# A nanobody against a Hyphomicrobiales restriction endonuclease

The starting design was a nanobody modelled against a restriction endonuclease from Hyphomicrobiales, possibly a single domain of that enzyme.

Target: MSDEPFVASLFRAMGYNARATRAVRDDGIDVIAHRDELGIEPPIIKIQVKSNDANICADHVKAFYAMVHERDVGIFITTGDYTASASSFARSKGNLKLIDGSGFVELIQKYYDRLDMVSRETIRLRRVLVPDAQSA

Starting nanobody: QVQLVESGGGLVQAGGSLRLSCAASGSDVSEYVMGWYRQAPGKQRELVAAIAASGTTKYADSVKGRFTISRDNAKNTVYLQMNSLKPGDTAVYYCNLEDVFSPRGENYWGQGTQVTVSS

Predicted starting complex, target first:
Amino acid sequence: MSDEPFVASLFRAMGYNARATRAVRDDGIDVIAHRDELGIEPPIIKIQVKSNDANICADHVKAFYAMVHERDVGIFITTGDYTASASSFARSKGNLKLIDGSGFVELIQKYYDRLDMVSRETIRLRRVLVPDAQSA
Amino acid sequence: QVQLVESGGGLVQAGGSLRLSCAASGSDVSEYVMGWYRQAPGKQRELVAAIAASGTTKYADSVKGRFTISRDNAKNTVYLQMNSLKPGDTAVYYCNLEDVFSPRGENYWGQGTQVTVSS
């Protein structure tokens, strides 16, 4: 199941004009969000989405950030975590944000009522992402 | 390959009207932001009007109430209806197709069509 359309829907629920990109996946940007319907108002929000990775390393975050112009905002989203060096790199950039798995769940919970029907059904079919400490 | 062909420019008296057309090929105008820009000699190219895929429009302040952008999806064509023309509207008018969801910010331009408004 592709996370890119779901993330675009989440950003639309947040009030952005957002879509999964038409570019090939090798460009490293999966979703673009604009504050306006025409896409002419800065900033352009460029988003990379990774699922199922244990730790996102600094080199991966740097490669993504190279696609983020100074006047843009870069957001990296993973269902997992980031290495300390990746987090340190992002903190040094005023226009780069990293969202880990718990942050992603928090956004979904906050904007759930505004998600479209397809996205709500996707959440209902998935397991709860916040683990019970008593499990396995 | 995306190609944009403007037409409908020419010489017109102040107060007159012109309708510019932009026929697109290689892309569906309904899926992109379509725009009209103009450039007078010695000036920077400026936005005149734009229409989003949703149909939302934006106009430069200098043309509001006089110009109307529209789209005919069946003909894959975008129009600029220009009424109450003034000598200050004299410029080369360019059609633009922009993929605002491309990571590289790709856009495409027509060759331009001259509009000259005589006083």
């Amino acid at each position: 199941m592709s996370d890119e359309p779901f993330v675009a829907s989440l950003f639309r629920a947040m009030g952005y004009n957002a879509r999964a990109t038409r570019a090939v996946r090798d460009d490293g940007i999966d979703v673009i969000a604009h504050r306006d319907e025409l896409g002419i108002e800065p900033p352009i929000i460029k988003i990379q989405v990774k699922s199922n990775d244990a730790n996102i390393c600094a080199d991966h975050v740097k490669a993504f950030y190279a696609m983020v112009h100074e006047r843009d905002v870069g957001i990296f989203i993973t269902t997992g975590d980031y290495t300390a060096s990746a987090s340190s790199f992002a903190r040094s950039k005023g226009n780069l944000k990293l969202i880990d798995g718990s942050g992603f769940v928090e956004l979904i919970q906050k904007y759930y009522d505004r998600l479209d029907m397809v996205s709500r059904e996707t959440i209902r079919l998935r397991r709860v992402l916040v683990p019970d400490a008593q499990s396995a | 390959q995306v190609q944009l062909v403007e037409s409908g420019g020419g010489l017109v008296q102040a107060g007159g009207s012109l309708r510019l057309s932009c026929a697109a090929s290689g892309s569906d105008v309904s899926e992109y932001v379509m725009g009209w820009y103009r450039q007078a000699p010695g000036k920077q190219r400026e936005l005149v009007a734009a229409i989003a895929a949703s149909g939302t429009t934006k106009y430069a302040d200098s043309v509001k109430g006089r110009f109307t952008i529209s789209r005919d999806n069946a003909k894959n064509t975008v129009y600029l209806q220009m009424n109450s023309l003034k000598p200050g509207d004299t410029a080369v008018y360019y059609c633009n197709l922009e993929d605002v969801f491309s990571p590289r910010g790709e856009n495409y331009w027509g060759q331009g069509t001259q509009v000259t408004v005589s006083s």

All structures and binding effects here were computed, not measured in a laboratory. Numbering is sequential along each chain, rather than by an antibody scheme.

The binder's CDR3 loop lay across the target's strands, with F101 against target N17, A18, R19, I32 and H34. Binder V100 made a backbone hydrogen bond to target H34, while binder D99 and R104 formed salt bridges with target R22 and D27, respectively. CDR2 met the target loop around E37 and L38, and CDR1 touched target R22 and L38. Each step was compared with the reference, the best design up to that point.

## Around target R22 and L38

Step 1 replaced I with T at position 51 in CDR2 and D with G at position 99 in CDR3. Computed binding fell sharply, and the model could not place the nanobody confidently. I51 had only grazed target L38, but D99 had paired with target R22. Glycine removes that charge and loosens the backbone, either of which may have hurt.

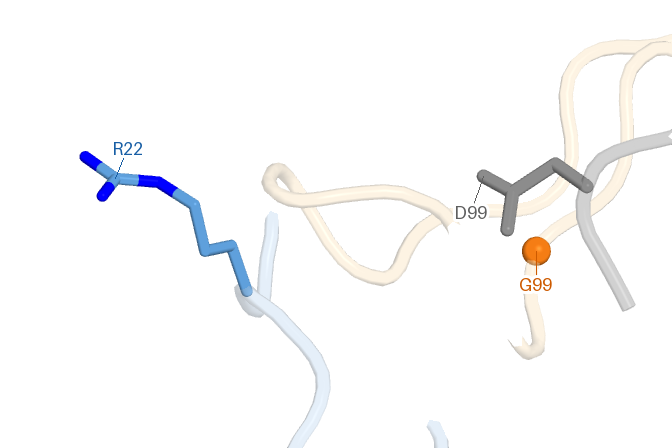
D to G at position 99 near target R22, with the old side chain gray, the new one orange and target residues blue. Throughout, dashed lines are the polar contacts of just the one model drawn; some don't hold up in repeat predictions, and the text doesn't count them.

Step 2 changed E to R at position 31 and V to L at 33 in CDR1, A to I at 52 in CDR2, and R to H at 104 in CDR3. The result was a large predicted loss, without a reliable pose. V33 and A52 had rested on target L38, where larger groups might crowd. R31 may also have repelled target R22, and histidine would poorly replace the salt bridge to target D27.

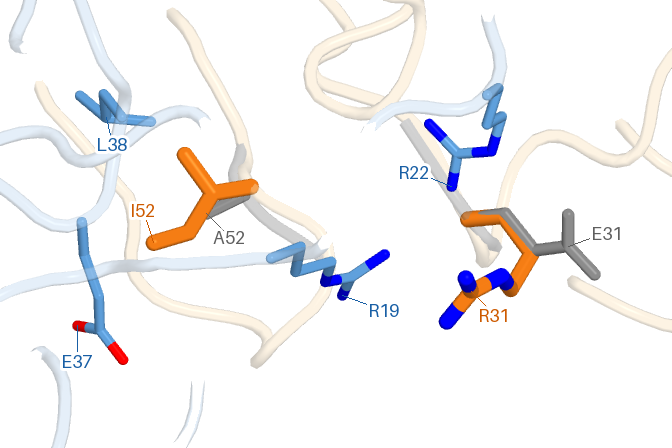
E to R at 31 and A to I at 52, laid onto the reference pose near target R19, R22, E37 and L38.

Step 3 changed T to V at position 56 in CDR2 and V to I at 100 in CDR3. By the model, this design was more likely to bind, and it became the reference with both replacements. V56 lost threonine's hydrogen bond to target E37 but still packed there. I100 kept the backbone bond to target H34, and its longer side chain met target L38 instead of G39. Elsewhere, binder A52 reached target E37, A50 eased away from target L38, and K58 lost a salt bridge to target E41. Better nonpolar fit may have outweighed the lost polar contacts.

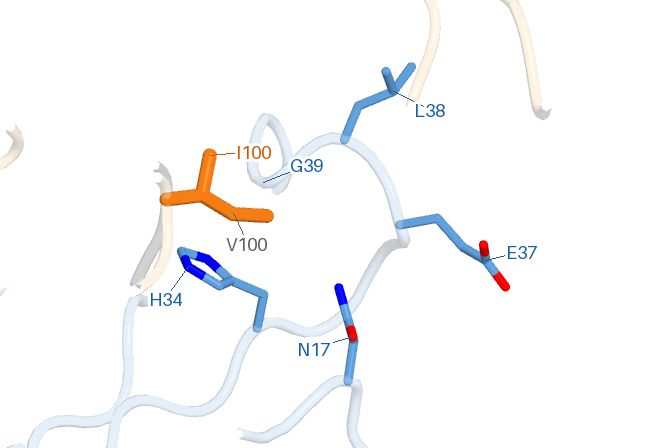
V to I at 100, with target H34, E37, L38 and G39.

## CDR3 and its flanking contacts

Step 4 changed S to T at position 54 in CDR2, with F to E at 101, S to Y at 102 and P to R at 103 in CDR3. These were predicted to weaken binding greatly, leaving the pose uncertain. F101 had covered the target's strands, and P103 had rested on target T21, A23, D27 and I29. Charged side chains probably suit these packing roles poorly.

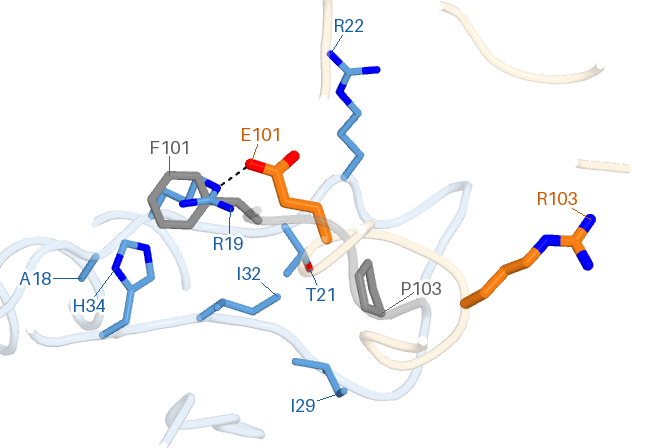
F to E at 101 and P to R at 103, with target R19, T21, I29, I32 and H34.

In step 5, Y became R at position 32 in CDR1, A became S at 50 and S became A at 54 in CDR2, and D became Y at 99 in CDR3. The design was far less likely to bind, by the model, which found no convincing placement. The replacements removed the hydroxyl that bonded to target E37 and the acid that paired with target R22, while adding a positive charge near that arginine.

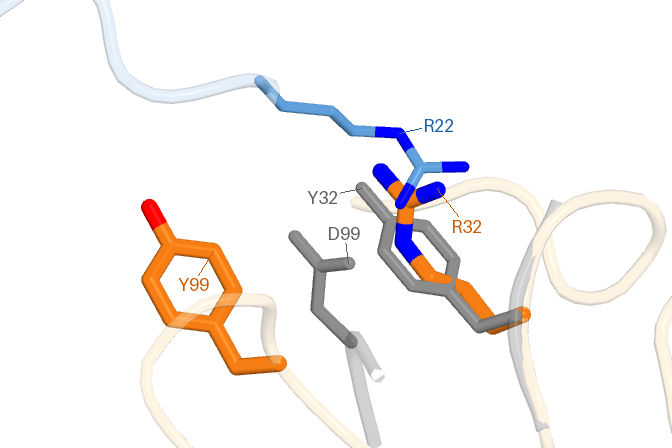
D to Y at 99 and Y to R at 32, laid onto the reference pose near target R22.

Step 6 touched every CDR, with E to Q at position 31, I to T at 51, A to T at 53 and D to G at 99. Computed binding dropped steeply, and no dependable pose emerged. In this reference, both E31 and D99 formed salt bridges with target R22, so neutralizing them together was a plausible cause. I51 and A53 had only brushed the target.

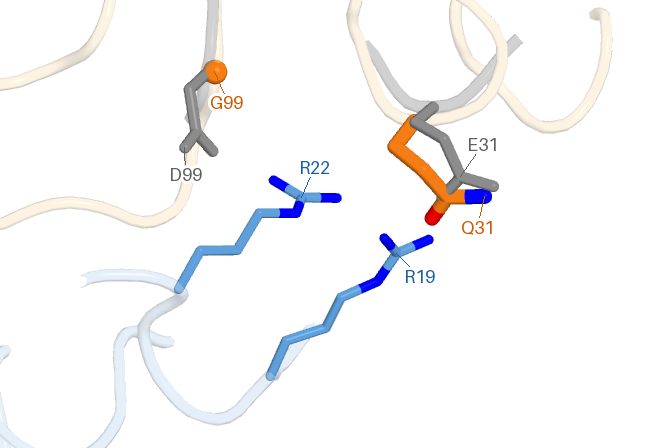
E to Q at 31 and D to G at 99, laid onto the reference pose near target R19 and R22.

Step 7 changed Y to M at position 32 in CDR1, S to A at 54 in CDR2, and I to F at 100 and R to V at 104 in CDR3. A large predicted loss followed, with the placement unresolved. A rigid ring may not fit where I100 lay against target H34 and L38. The side chains bonding to target E37 and D27 were gone too, so the cause remained unclear.

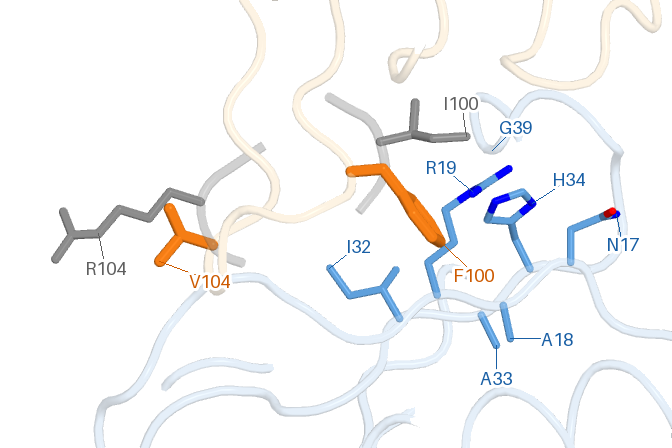
I to F at 100 and R to V at 104, with target N17, I32, H34 and G39.

Step 8 changed E to D at position 31 in CDR1, A to M at 50 in CDR2, and E to R at 98 and F to W at 101 in CDR3. Computed binding went up, and the new reference kept all of them. The shorter D31 paired with target R19 instead of R22, and M50 extended to target I40. E98 had made no lasting contact, whereas R98 hydrogen-bonded to the backbone of target L38 and G39, as arginine's long, donor-rich side chain allows. W101 covered phenylalanine's patch with a broader ring. Binder P103 gained a backbone bond to target K46, while R104 lost its salt bridge. No replacement could be credited individually.

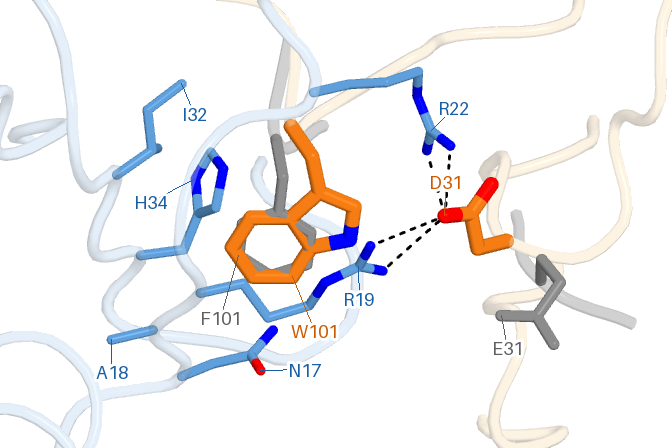
F to W at 101 and E to D at 31, with target N17, R19, R22, I32 and H34.

## The E37 loop and the strand surface

Step 9 changed A to N at position 52 in CDR2 and S to T at 102 in CDR3. The pair was predicted to weaken binding. N52 made a new hydrogen bond to the backbone of target E37, but binder S54 lost its bond to that residue and R98 its bond to target L38. Position 102 stayed peripheral. The larger residue at 52 may have disturbed more than it added.

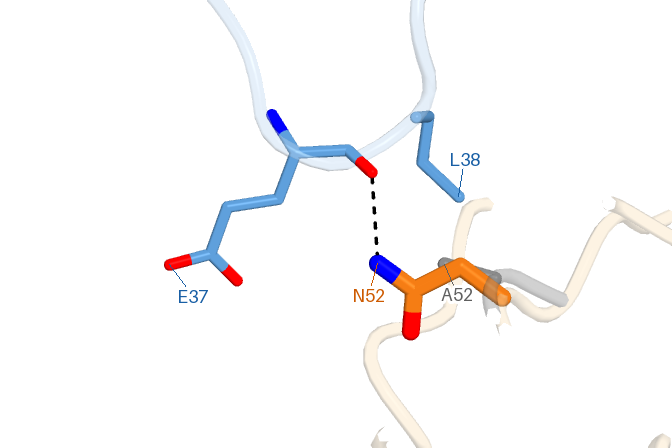
A to N at 52, with target E37 and L38.

Step 10 changed M to A at position 50 in CDR2, with R to I at 98, D to N at 99 and W to L at 101 in CDR3. The model rated binding much less likely and settled on no clear pose. Alanine probably fell short of target I40, isoleucine could not supply arginine's hydrogen bonds, and leucine offered the strands less surface. D99 no longer had a steady contact to lose.

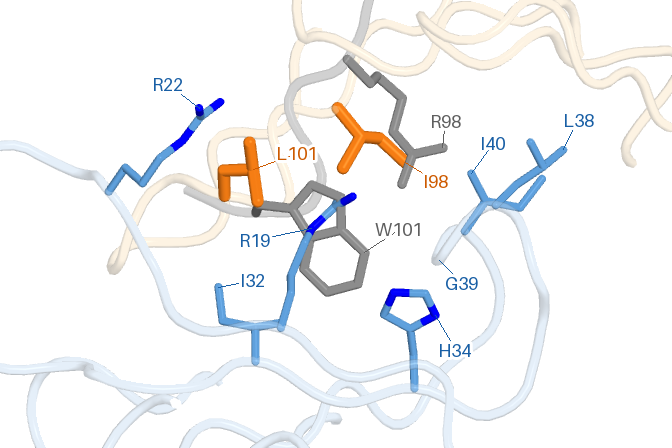
W to L at 101 and R to I at 98, with target R19, I32, H34, L38 and G39.

Step 11 spanned the CDRs with D to E at position 31, V to L at 56, I to P at 100 and W to D at 101. The predicted loss was severe, and the pose was unreliable. Proline lacks a backbone NH and restricts the chain, which could disrupt the bond to target H34. Aspartate also put a small, charged group where a broad ring had covered the strands.

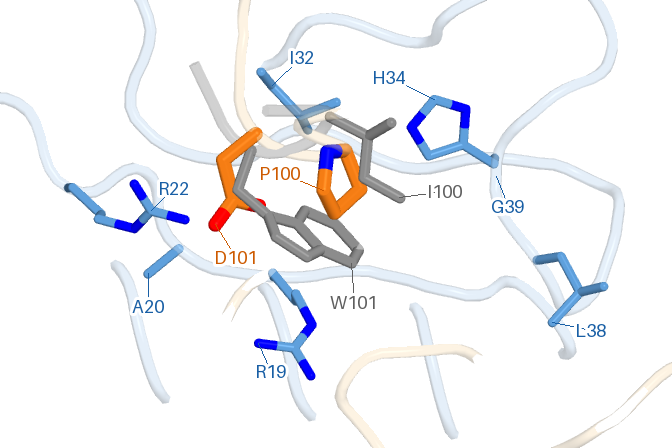
W to D at 101 and I to P at 100, with target R19, I32, H34 and G39.

## The surroundings of target H34

Step 12 changed I to Q at position 100 and W to Y at 101, both in CDR3. Computed binding went down. Q100 kept its hold on target H34 and added hydrogen bonds to the backbone of target E37 and G39. Y101 covered the same patch and bonded to the backbone of target N17. However, binder R98 lost its bond to target G39, and P103 its bond to target K46. The new polar contacts may not have repaid those losses and the cost of shedding water.

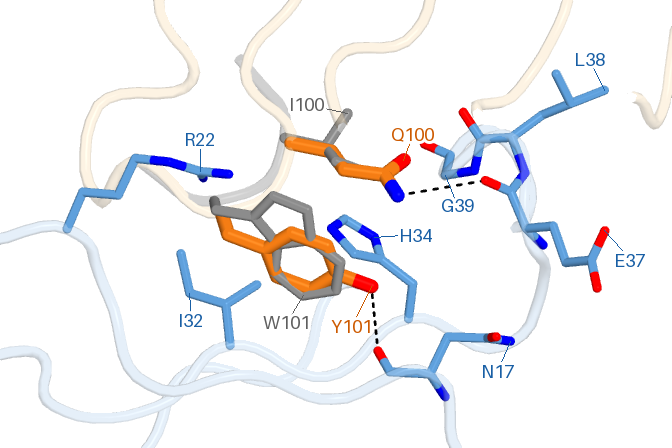
W to Y at 101 and I to Q at 100, with target N17, H34, E37 and G39.

Step 13 made conservative replacements: I to L at position 51 and S to T at 54 in CDR2, and R to K at 98 and I to V at 100 in CDR3. They were predicted to weaken binding markedly. K98 lay against target I40 without arginine's backbone bonds, and neither L51 nor T54 held a steady contact. V100 kept its backbone bond to target H34 but stopped packing against it. Binder R104 regained target D27, apparently too little to offset the looser grip on the E37 loop.

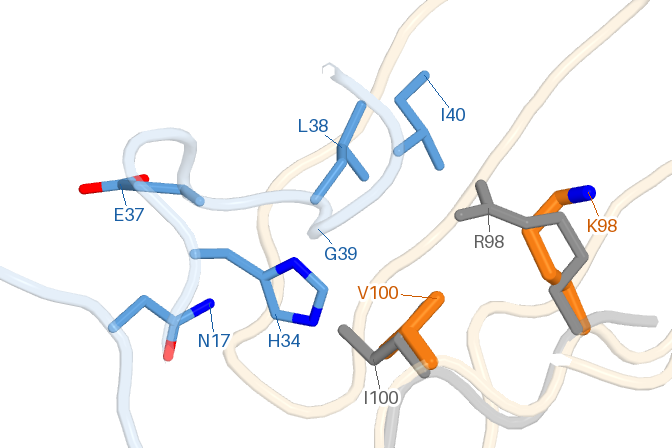
I to V at 100 and R to K at 98, with target H34, L38, G39 and I40.

In step 14, M became A at position 50 in CDR2, while in CDR3 D became N at 99, I became E at 100 and W became Y at 101. Computed binding plunged, and no trustworthy pose remained. Y101 had been compatible with a pose in step 12, so suspicion fell more on an acid placed near target E37 and on lost packing against target I40.

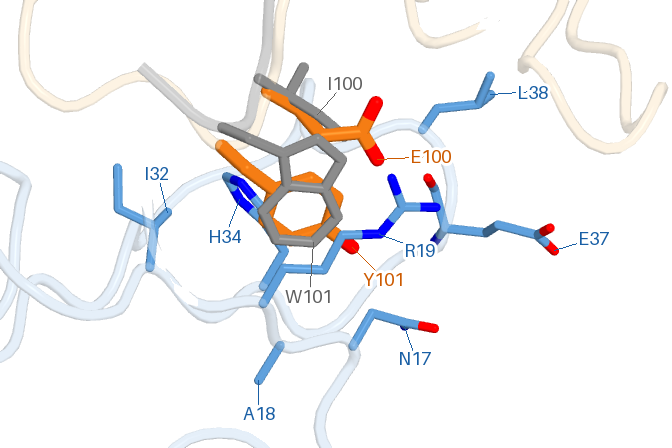
W to Y at 101 and I to E at 100, with target N17, I32, H34 and E37.

Step 15 changed I to L at position 100 and S to N at 102 in CDR3. Predicted binding was essentially unchanged, and the reference stayed. L100 preserved the contacts with target H34 and G39 and also touched target L38, while N102, like serine, only skimmed target I32. A similarly sized aliphatic residue seemed acceptable at 100.

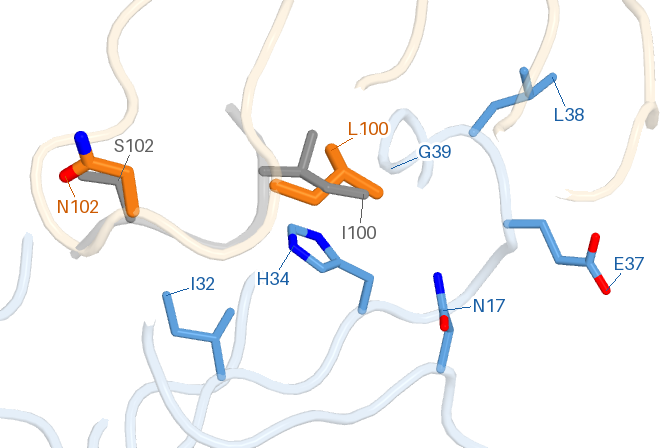
I to L at 100 and S to N at 102, with target I32, H34, L38 and G39.

Step 16 changed D to N at position 31 in CDR1 and I to F at 100 in CDR3. The model found this design far less likely to bind and could not position it with confidence. Asparagine lacks the charge that paired with target R19, and phenylalanine may again have crowded the space by target H34. Either could have been responsible.

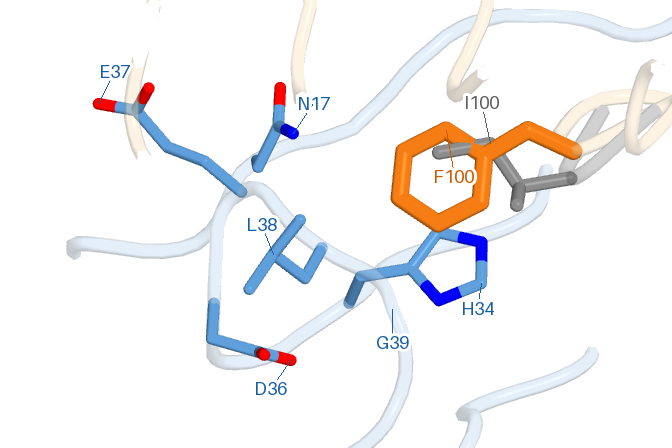
I to F at 100, with target H34, E37, L38 and G39.

## The complex as a whole

The best design came from step 8 and included the replacements from step 3. It had a confidently modelled interface and a large predicted gain over the start.

Final nanobody: QVQLVESGGGLVQAGGSLRLSCAASGSDVSDYVMGWYRQAPGKQRELVAMIAASGVTKYADSVKGRFTISRDNAKNTVYLQMNSLKPGDTAVYYCNLRDIWSPRGENYWGQGTQVTVSS

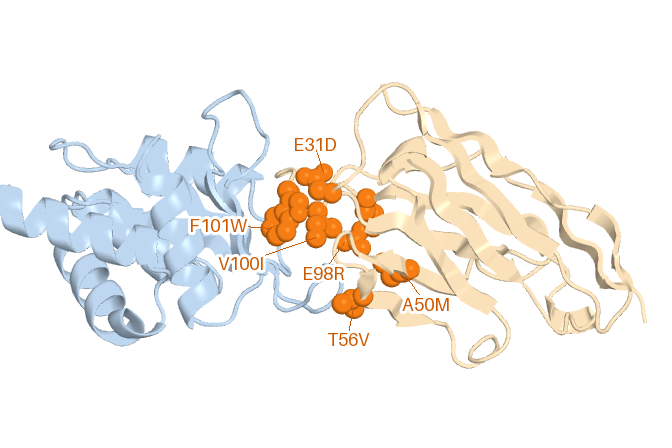
The final complex, with the target pale blue, the binder pale orange and side chains that differ from the start as orange spheres.

Because replacements always came in groups, the preferences at individual positions remain inferences. The predictions favored a broad aromatic ring at binder position 101, with tryptophan covering target N17, A18, R19, I32 and H34. Beside it, they favored isoleucine or leucine at 100, with its backbone bonded to target H34, and proline at 103 against target T21 and I29.

Along the target loop from E37 to I40, the favored binder offered R98 to the backbone, a small A52, the hydroxyl of S54, and packing from V33, M50, V56 and K58. An acid at binder position 31 suited the target's nearby arginines.

The predictions disfavored designs with an aromatic, proline or polar residue at 100, an acid or leucine at 101, or no acid at 31. Every design that replaced D99 also fared poorly, although its final contacts did not explain why. Extra hydrogen bonds brought no predicted gain when they came at the expense of those made by R98.